# Recognition of a ferredoxin surface by a helical minibinder

A valine in one strand of the target, a ferredoxin from Bacillota, offered a binder both a nonpolar side chain and a backbone open to hydrogen bonding. A 91-residue minibinder was modelled against the surface around it. All structures and all changes in binding described here came from computation, not experiment.

Target sequence: MKTLAELEEIRKKMQSKVNIREHGSNVTRIVVGMATCGIAAGARPVLNKIAEEVAKRNLKDVIVTQTGCIGICQYEPVVEVYVPGQEKVTYVKMTPEKAVRMVNDHIVNGNVVYEYTIGAVAK

Starting binder sequence: SPESLELVDRLIEKFKDDKDIVKLLKEAKKYLKDAEIEDLYDFIAVHNITIALAGKLNEEDADEVYELITPLQERLEALIPEVDEEARKNQ

The two are predicted to dock like this:
């Protein structure tokens, strides 16, 4: 059995996401493109900042991942967000500062940051 | 995987004088050895912390941590239902 501290951490996660399911079906995925063009455009600081914000807020139902080429290098750094039950949201030209806002507004409060999305920026 | 455990052990030795880094690496090692589904959320937390740790290191050391992250991520993605759901929905 886990320690009392580990049990409390699990409890806090359940309090922050009431729809949690046993199979991890309620896990939000944040994917940062880490192809060569993304890395040159600053994708690592964005990835690290997102992970820092998620960990600081104890969001255990949110996994931060990296992938190769997402296929839209002209918009790097690209961040894709997969919330269970929703369509994918693609954020483009991300910076560490924008990533903090995205975690707060979208991941914590459920409000997509429309002005950072590919749909808003590509217009 | 055995390669990921070897990398973690090398990083623990390299950073042995930094107790905070060693603590995080030992937690990651524990989860790399244990894949029980009820620990999924702790596994996710350690993975995210490892990525955040890479941002606090110099470039050379960060590259070593990124090598650790790849197999961790692959294992976590295999446990997350989106991968499973896509396979099921394609029948």
């Amino acid at each position: 059995m886990k320690t009392l501290a580990e049990l409390e951490e699990i409890r806090k996660k359940m309090q922050s996401k009431v729809n949690i399911r046993e199979h991890g079906s309620n896990v939000t995925r944040i994917v940062v493109g880490m192809a060569t063009c993304g890395i040159a455009a600053g994708a690592r600081p964005v990835l690290n900042k997102i992970a820092e914000e998620v960990a600081k807020r104890n969001l255990k139902d949110v996994i931060v991942t990296q992938t190769g080429c997402i296929g839209i290098c002209q918009y790097e750094p690209v961040v894709e967000v997969y919330v269970p039950g929703q369509e994918k949201v693609t954020y483009v030209k991300m910076t560490p500062e924008k990533a903090v806002r995205m975690v707060n507004d979208h991941i914590v409060n459920g409000n997509v940051v429309y002005e950072y999305t590919i749909g808003a920026v590509a217009k | 995987s055995p390669e990921s455990l070897e990398l973690v052990d090398r990083l623990i030795e390299k950073f042995k004088d930094d107790k905070d880094i060693v603590k995080l690496l030992k937690e990651a090692k524990k989860y790399l050895k244990d894949a029980e589904i009820e620990d999924l959320y702790d596994f996710i937390a350690v993975h995210n912390i490892t990525i955040a740790l890479a941002g606090k290191l110099n470039e050379e050391d960060a590259d070593e941590v990124y090598e650790l992250i790849t197999p961790l991520q692959e294992r976590l993605e295999a446990l997350i239902p989106e991968v499973d759901e896509e396979a099921r929905k394609n029948q």

The binder's third helix met this valine, Val64, and its neighbours, while the fourth reached target Arg29, Arg44 and Gln66. Each mutant was compared with the parent sequence, meaning the best design up to that point.

## The third helix and the target strand

His47Arg was predicted to be harmful. Like histidine, arginine lay against target Ile63 and hydrogen-bonded to the backbone of target Val64. However, the binder shifted, and its Asn48 and Gln73 lost contacts along the strand, suggesting that the longer side chain fitted at their expense.

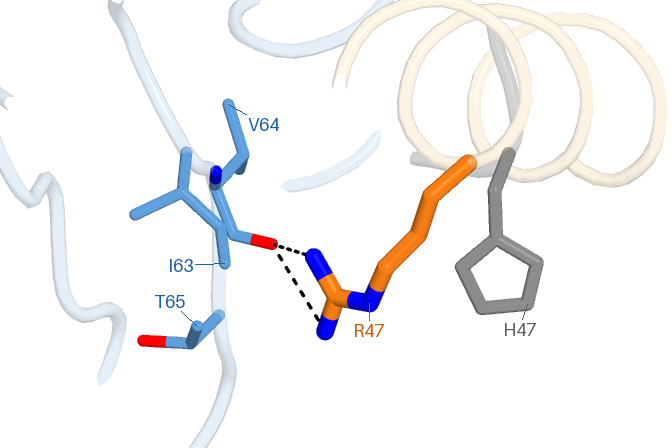
His47Arg, with the old side chain in gray, the new one in orange, and target Ile63, Val64 and Thr65 in blue. The close-ups each come from a single predicted structure, whose polar contacts are dashed; a bond that most other predictions lack is treated as absent in the text.

Asp39Leu was also harmful in the prediction. Neither residue made a lasting contact with the target, so although the binder moved, direct contacts did not explain the result.

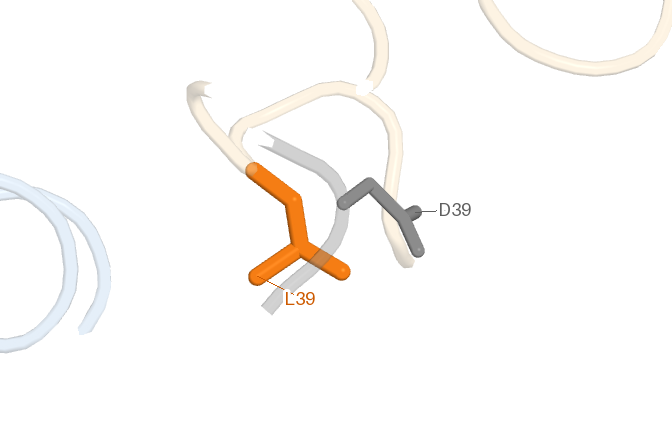
Asp39Leu, with no target residue near enough to be shown.

Asn48Ile was predicted to be very harmful. The binder's asparagine had rested on target Val64 and hydrogen-bonded to the backbone of target Val62 and Val64, whereas the mutant could not be placed reliably. Isoleucine has no side-chain amide and probably left that backbone without a partner.

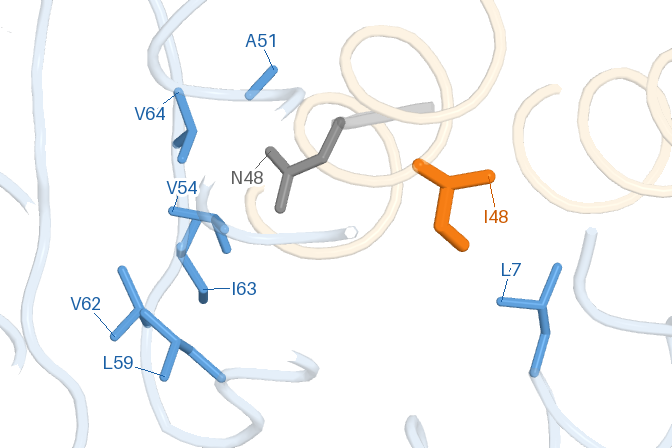
Asn48Ile among target residues including Val54, Val62, Ile63 and Val64.

For Ile37Leu, the predicted effect was severely harmful. Isoleucine had no stable contact with the target, yet its isomer left the binding arrangement uncertain. The contacts offered no reason for so large an effect.

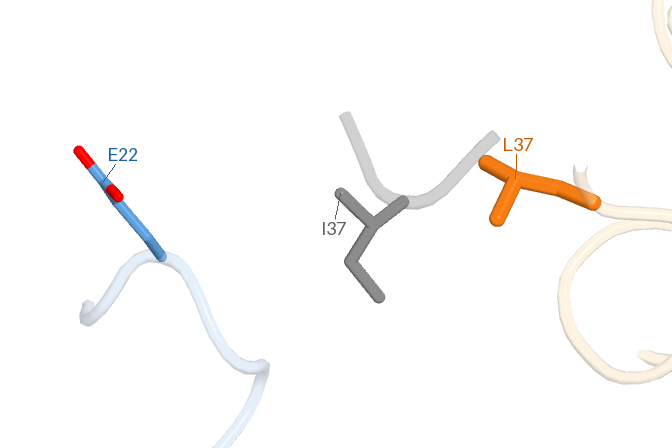
Ile37Leu overlaid on the parent's pose, near target Glu22.

## The fourth helix

Thr70Asp was predicted to be very helpful. Threonine had not engaged the target consistently, but aspartate hydrogen-bonded to target Gln66. The binder shifted, and its Gln73 stopped packing against that glutamine. A carboxylate is a good acceptor for an amide, and the new bond plausibly outweighed the lost packing. This mutant became the parent sequence.

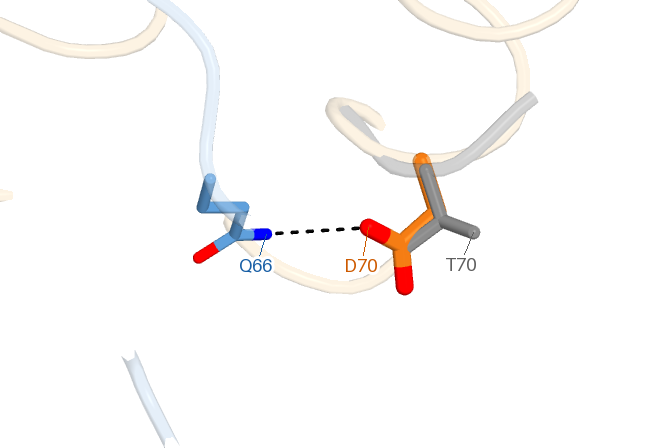
Thr70Asp beside target Gln66.

Leu79Thr appeared harmless, leaving predicted binding about the same. Neither side chain held a steady contact, and although binder Gln73 regained its packing on target Gln66, the substitution was not kept.

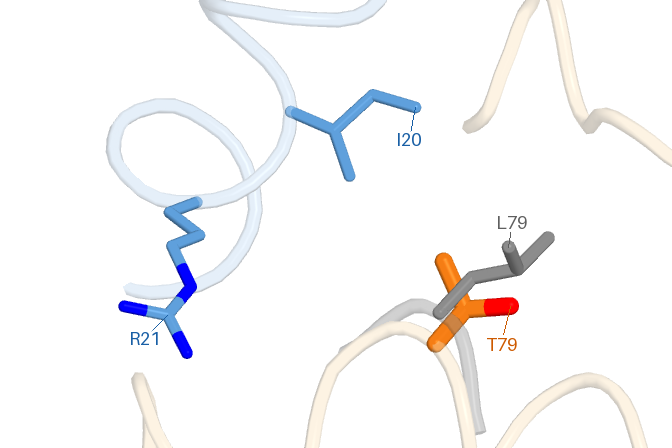
Leu79Thr near target Ile20 and Arg21.

Together, Ala78Gln/Ile80Trp were predicted to be harmful. Position 78 had no regular partner before or after. Isoleucine had lain against target Gly24; tryptophan did too, adding a hydrogen bond to its backbone and reaching target Val27. The ring's bulk may have carried a cost, but the substitutions were not tested separately.

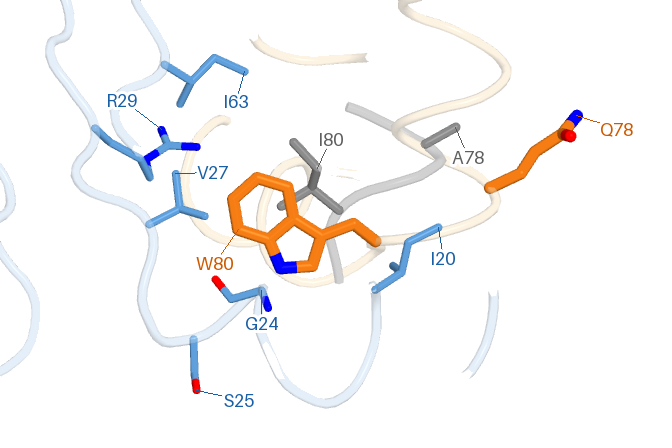
Ala78Gln/Ile80Trp with target residues including Gly24, Ser25, Val27 and Arg29.

Leu79Asp had a harmful predicted effect. Aspartate found no lasting partner, but the binder moved: its Asp63 and Tyr66 lost contacts with target Arg44, its Ile51 left target Val64, and its Asp20 approached the like-charged target Glu52. Since threonine had been tolerated here, the charge was a likelier cause than the loss of leucine.

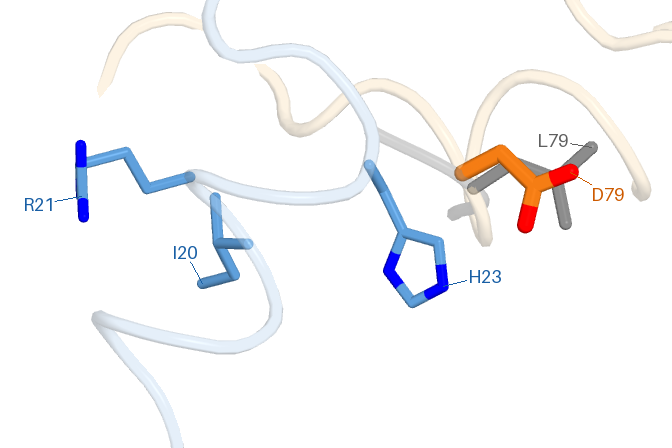
Leu79Asp near target Ile20, Arg21 and His23.

## Around the target's Lys60 loop

Asn48Met was predicted to be strongly harmful. As with isoleucine, no dependable model of the complex emerged. A flexible nonpolar side chain thus did no better than a branched one, supporting the inference that the asparagine's bonds to the target backbone anchored the binder.

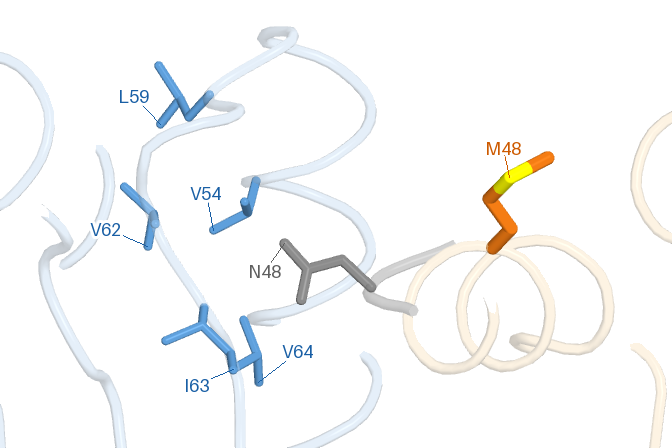
Asn48Met overlaid on the parent's pose, with target Val54, Leu59, Val62, Ile63 and Val64.

Ile49Arg came out as helpful in the prediction and joined Thr70Asp in the parent sequence. Isoleucine had only grazed target Ala55; arginine brushed target Asn58 as well, and binder Ile37 gained packing against target Lys17. A long, charged side chain may have suited this rim better, though such light contacts explained little.

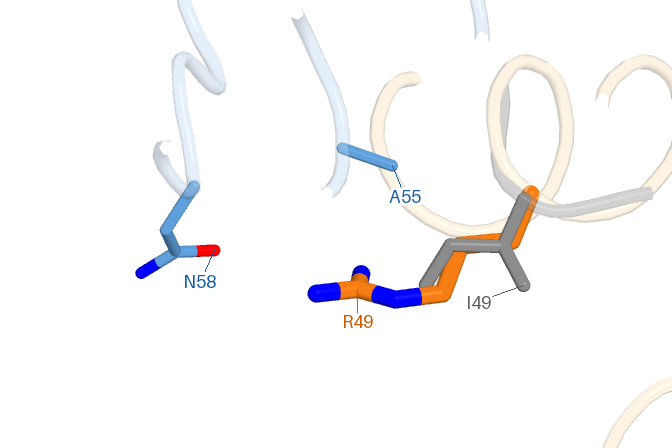
Ile49Arg beside target Ala55 and Asn58.

Ala45Glu was predicted to be harmless and was not retained. Packing against target Lys60 gave way to a salt bridge with it, while binder Ile44 lost that lysine and binder Pro81 lost target Arg21. Gains and losses may have cancelled.

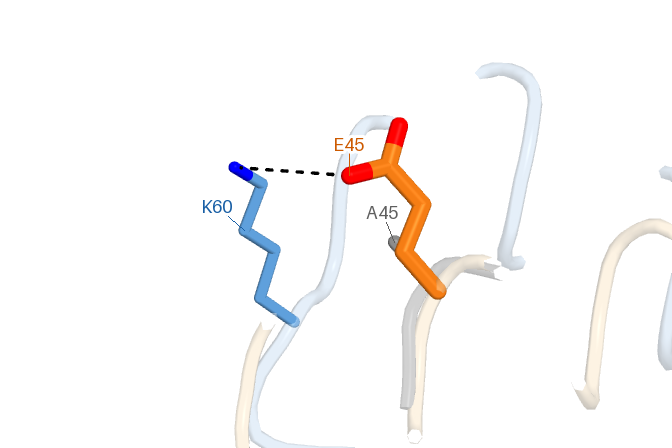
Ala45Glu beside target Lys60.

With Asp42Glu, predicted binding hardly changed, and the parent sequence stood. Either acid formed a salt bridge with target Lys60, whose flexible side chain presumably accommodated both lengths.

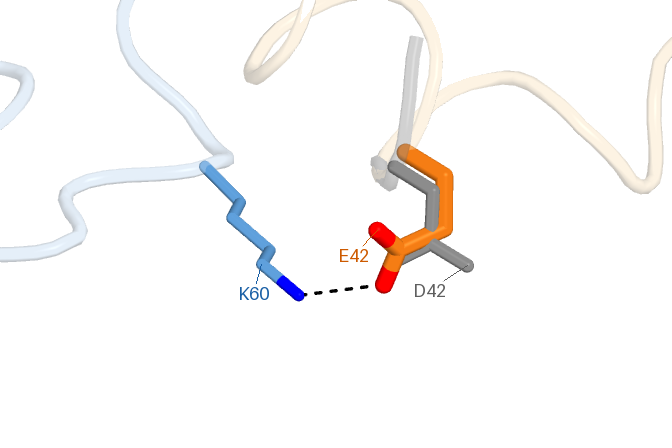
Asp42Glu beside target Lys60.

## The flank from target Lys17 to Arg29

Ala78Asp/Pro81Asp was predicted to be helpful, and both substitutions were carried forward. Neither aspartate contacted the target steadily, and the proline's packing on target Arg21 and Gly24 disappeared. The third helix also changed partners: binder Glu38 formed a salt bridge with target Arg21, and binder Leu40 and Tyr41 engaged target Ser25, while some packing on target Lys17 and Ile20 was lost. The benefit seemed indirect and could not be assigned to either substitution alone.

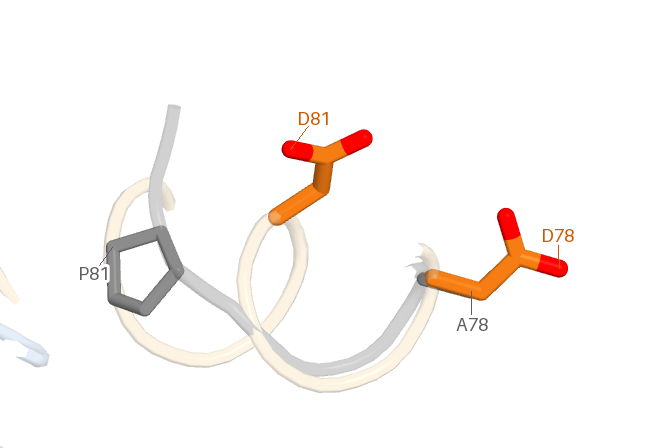
Ala78Asp/Pro81Asp, with no target residue close enough to appear.

The prediction for Ile37His/Leu76Trp was a harmful change. Histidine lost the isoleucine's faint contact with target Ile20 and Arg21. Tryptophan kept the leucine's packing on target Ile63 and added target Val27 and Arg29, but the binder shifted, and its Glu38 and Leu40 lost contacts on this flank. The larger ring may have displaced it, although histidine could have contributed.

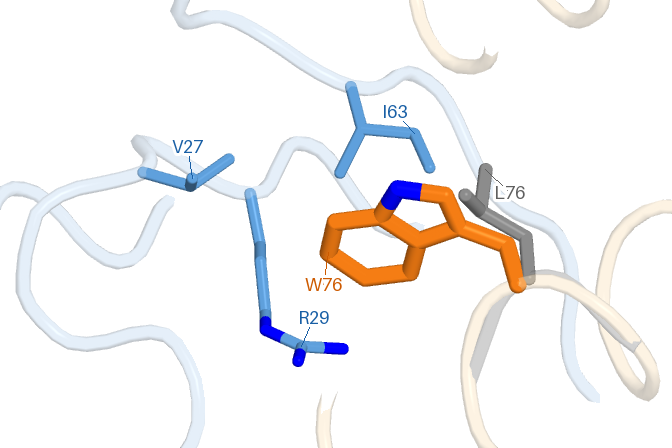
Leu76Trp with target Val27, Arg29 and Ile63.

Ile44Val/Val83Ile was computed to be harmless and was not adopted. Position 44 still lay against target Lys60 and Ile63, and position 83 against target Ile20, Gly24 and Ser25. These small changes in nonpolar volume apparently preserved the fit.

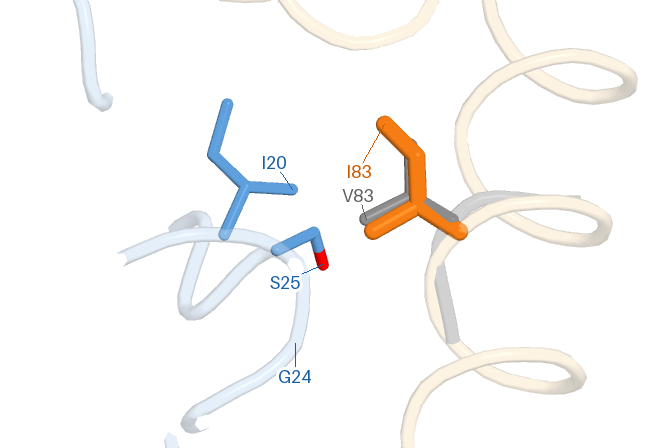
Val83Ile with target Ile20, Gly24 and Ser25.

Tyr41Asp/Ile44Glu was predicted to be harmful. Tyrosine had covered target Ile20, Lys60 and Asp61 and bonded to the backbone of target Ser25, while isoleucine had rested on target Lys60 and Ile63. Of these contacts, only the packing on Ile63 survived, and both new acids sat near target Asp61 in a shifted complex. Repulsion and lost packing probably outweighed the new salt bridges, including that between binder Asp41 and target Lys17.

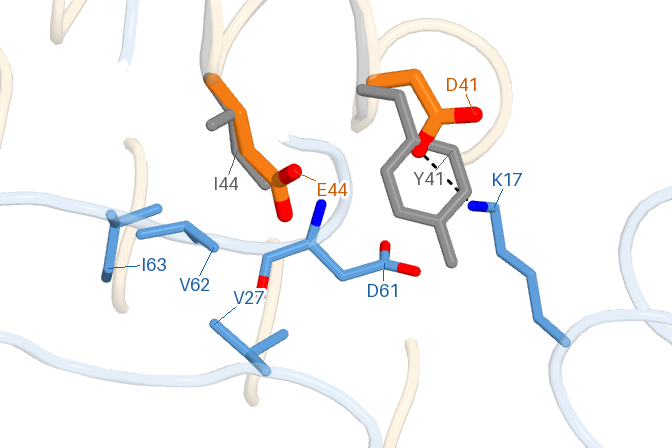
Tyr41Asp/Ile44Glu with target residues including Lys17, Asp61 and Ile63.

Ile37Pro made little predicted difference and was left behind. Isoleucine had skimmed target Ile20 and Arg21, and proline skimmed only Ile20. This tolerance suited a peripheral position but left the leucine result, obtained in an earlier parent sequence, unexplained.

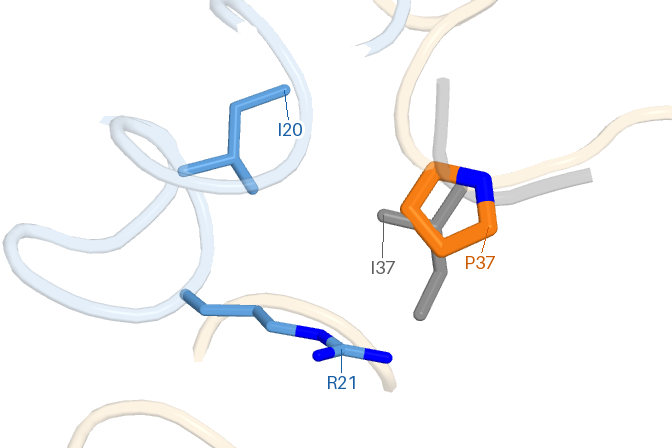
Ile37Pro near target Ile20 and Arg21.

Glu86Arg was harmless in the prediction, and the parent sequence was kept. Glutamate had packed against target Arg21 and formed a salt bridge with it, whereas arginine put a like charge nearby. That pairing presumably contributed little, perhaps because water screened it.

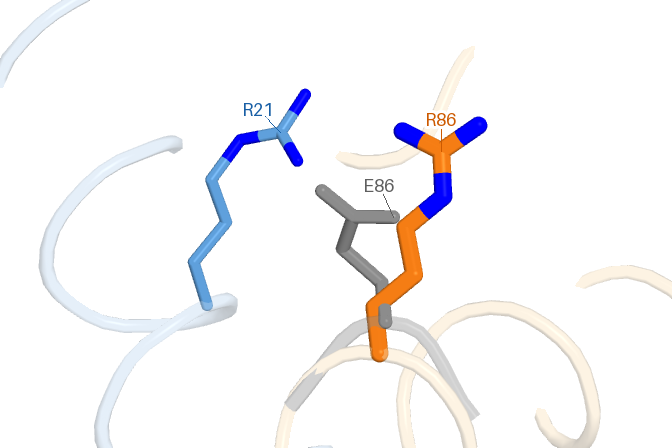
Glu86Arg beside target Arg21.

Ile80Val was likewise predicted to be neutral and was not taken up. Valine kept the isoleucine's glancing contacts with target Ser25, Val27 and Ile63, but not with target Arg29. So loose a fit probably lost little with a methyl group.

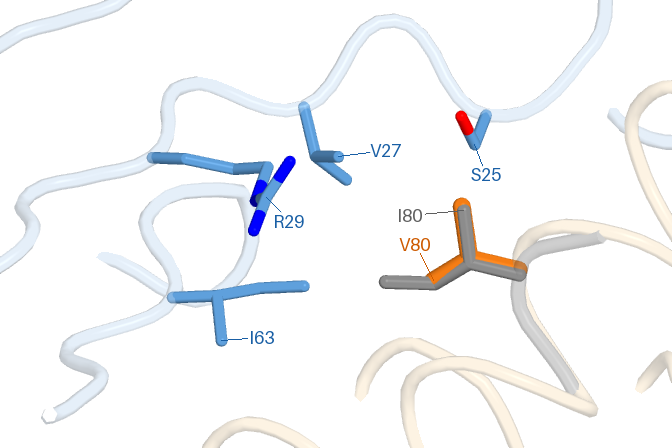
Ile80Val with target Ser25, Val27, Arg29 and Ile63.

## The interface as a whole

The best design carried Ile49Arg/Thr70Asp/Ala78Asp/Pro81Asp. It was predicted to bind far better than the starting design, and its interface was modelled with confidence.

Final binder sequence: SPESLELVDRLIEKFKDDKDIVKLLKEAKKYLKDAEIEDLYDFIAVHNRTIALAGKLNEEDADEVYELIDPLQERLEDLIDEVDEEARKNQ

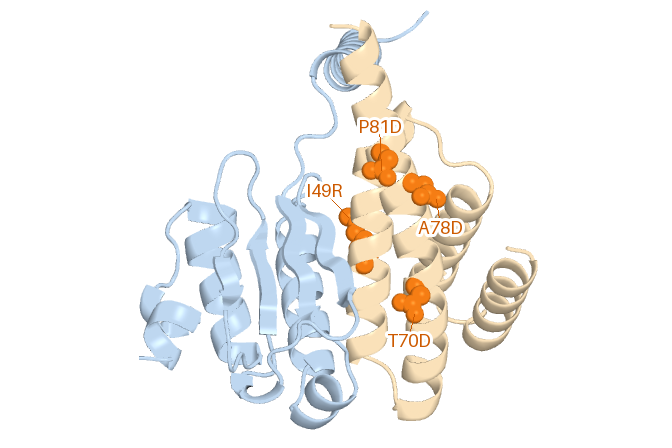
The final complex, with the target in pale blue, the binder in pale orange, and side chains that differ from the start as orange spheres.

The predictions favored a binder that satisfied the polar groups of the target strand from Val62 to Gln66, with asparagine at binder position 48 and aspartate at 70, supported by binder His47 and Gln73. Around these, moderately sized nonpolar side chains at binder positions 44, 51 and 76 covered target Ile63 and Val64, and binder Tyr41 spanned the adjoining loops. Acids at binder positions 42, 63 and 77 met target Lys60, Arg44 and Arg29, respectively. Salt bridges to target Arg21 seemed dispensable, since several harmless mutants lost the one from binder Glu38.

At the binder's rim, the predictions favored arginine at 49 and the aspartate pair at 78 and 81. They disfavored nonpolar replacements at 48, arginine at 47, aspartate at 79, paired acids near target Asp61 and, for unclear reasons, leucine at 37 or 39. Both double mutants containing tryptophan also lost predicted affinity, despite the wider reach of the ring.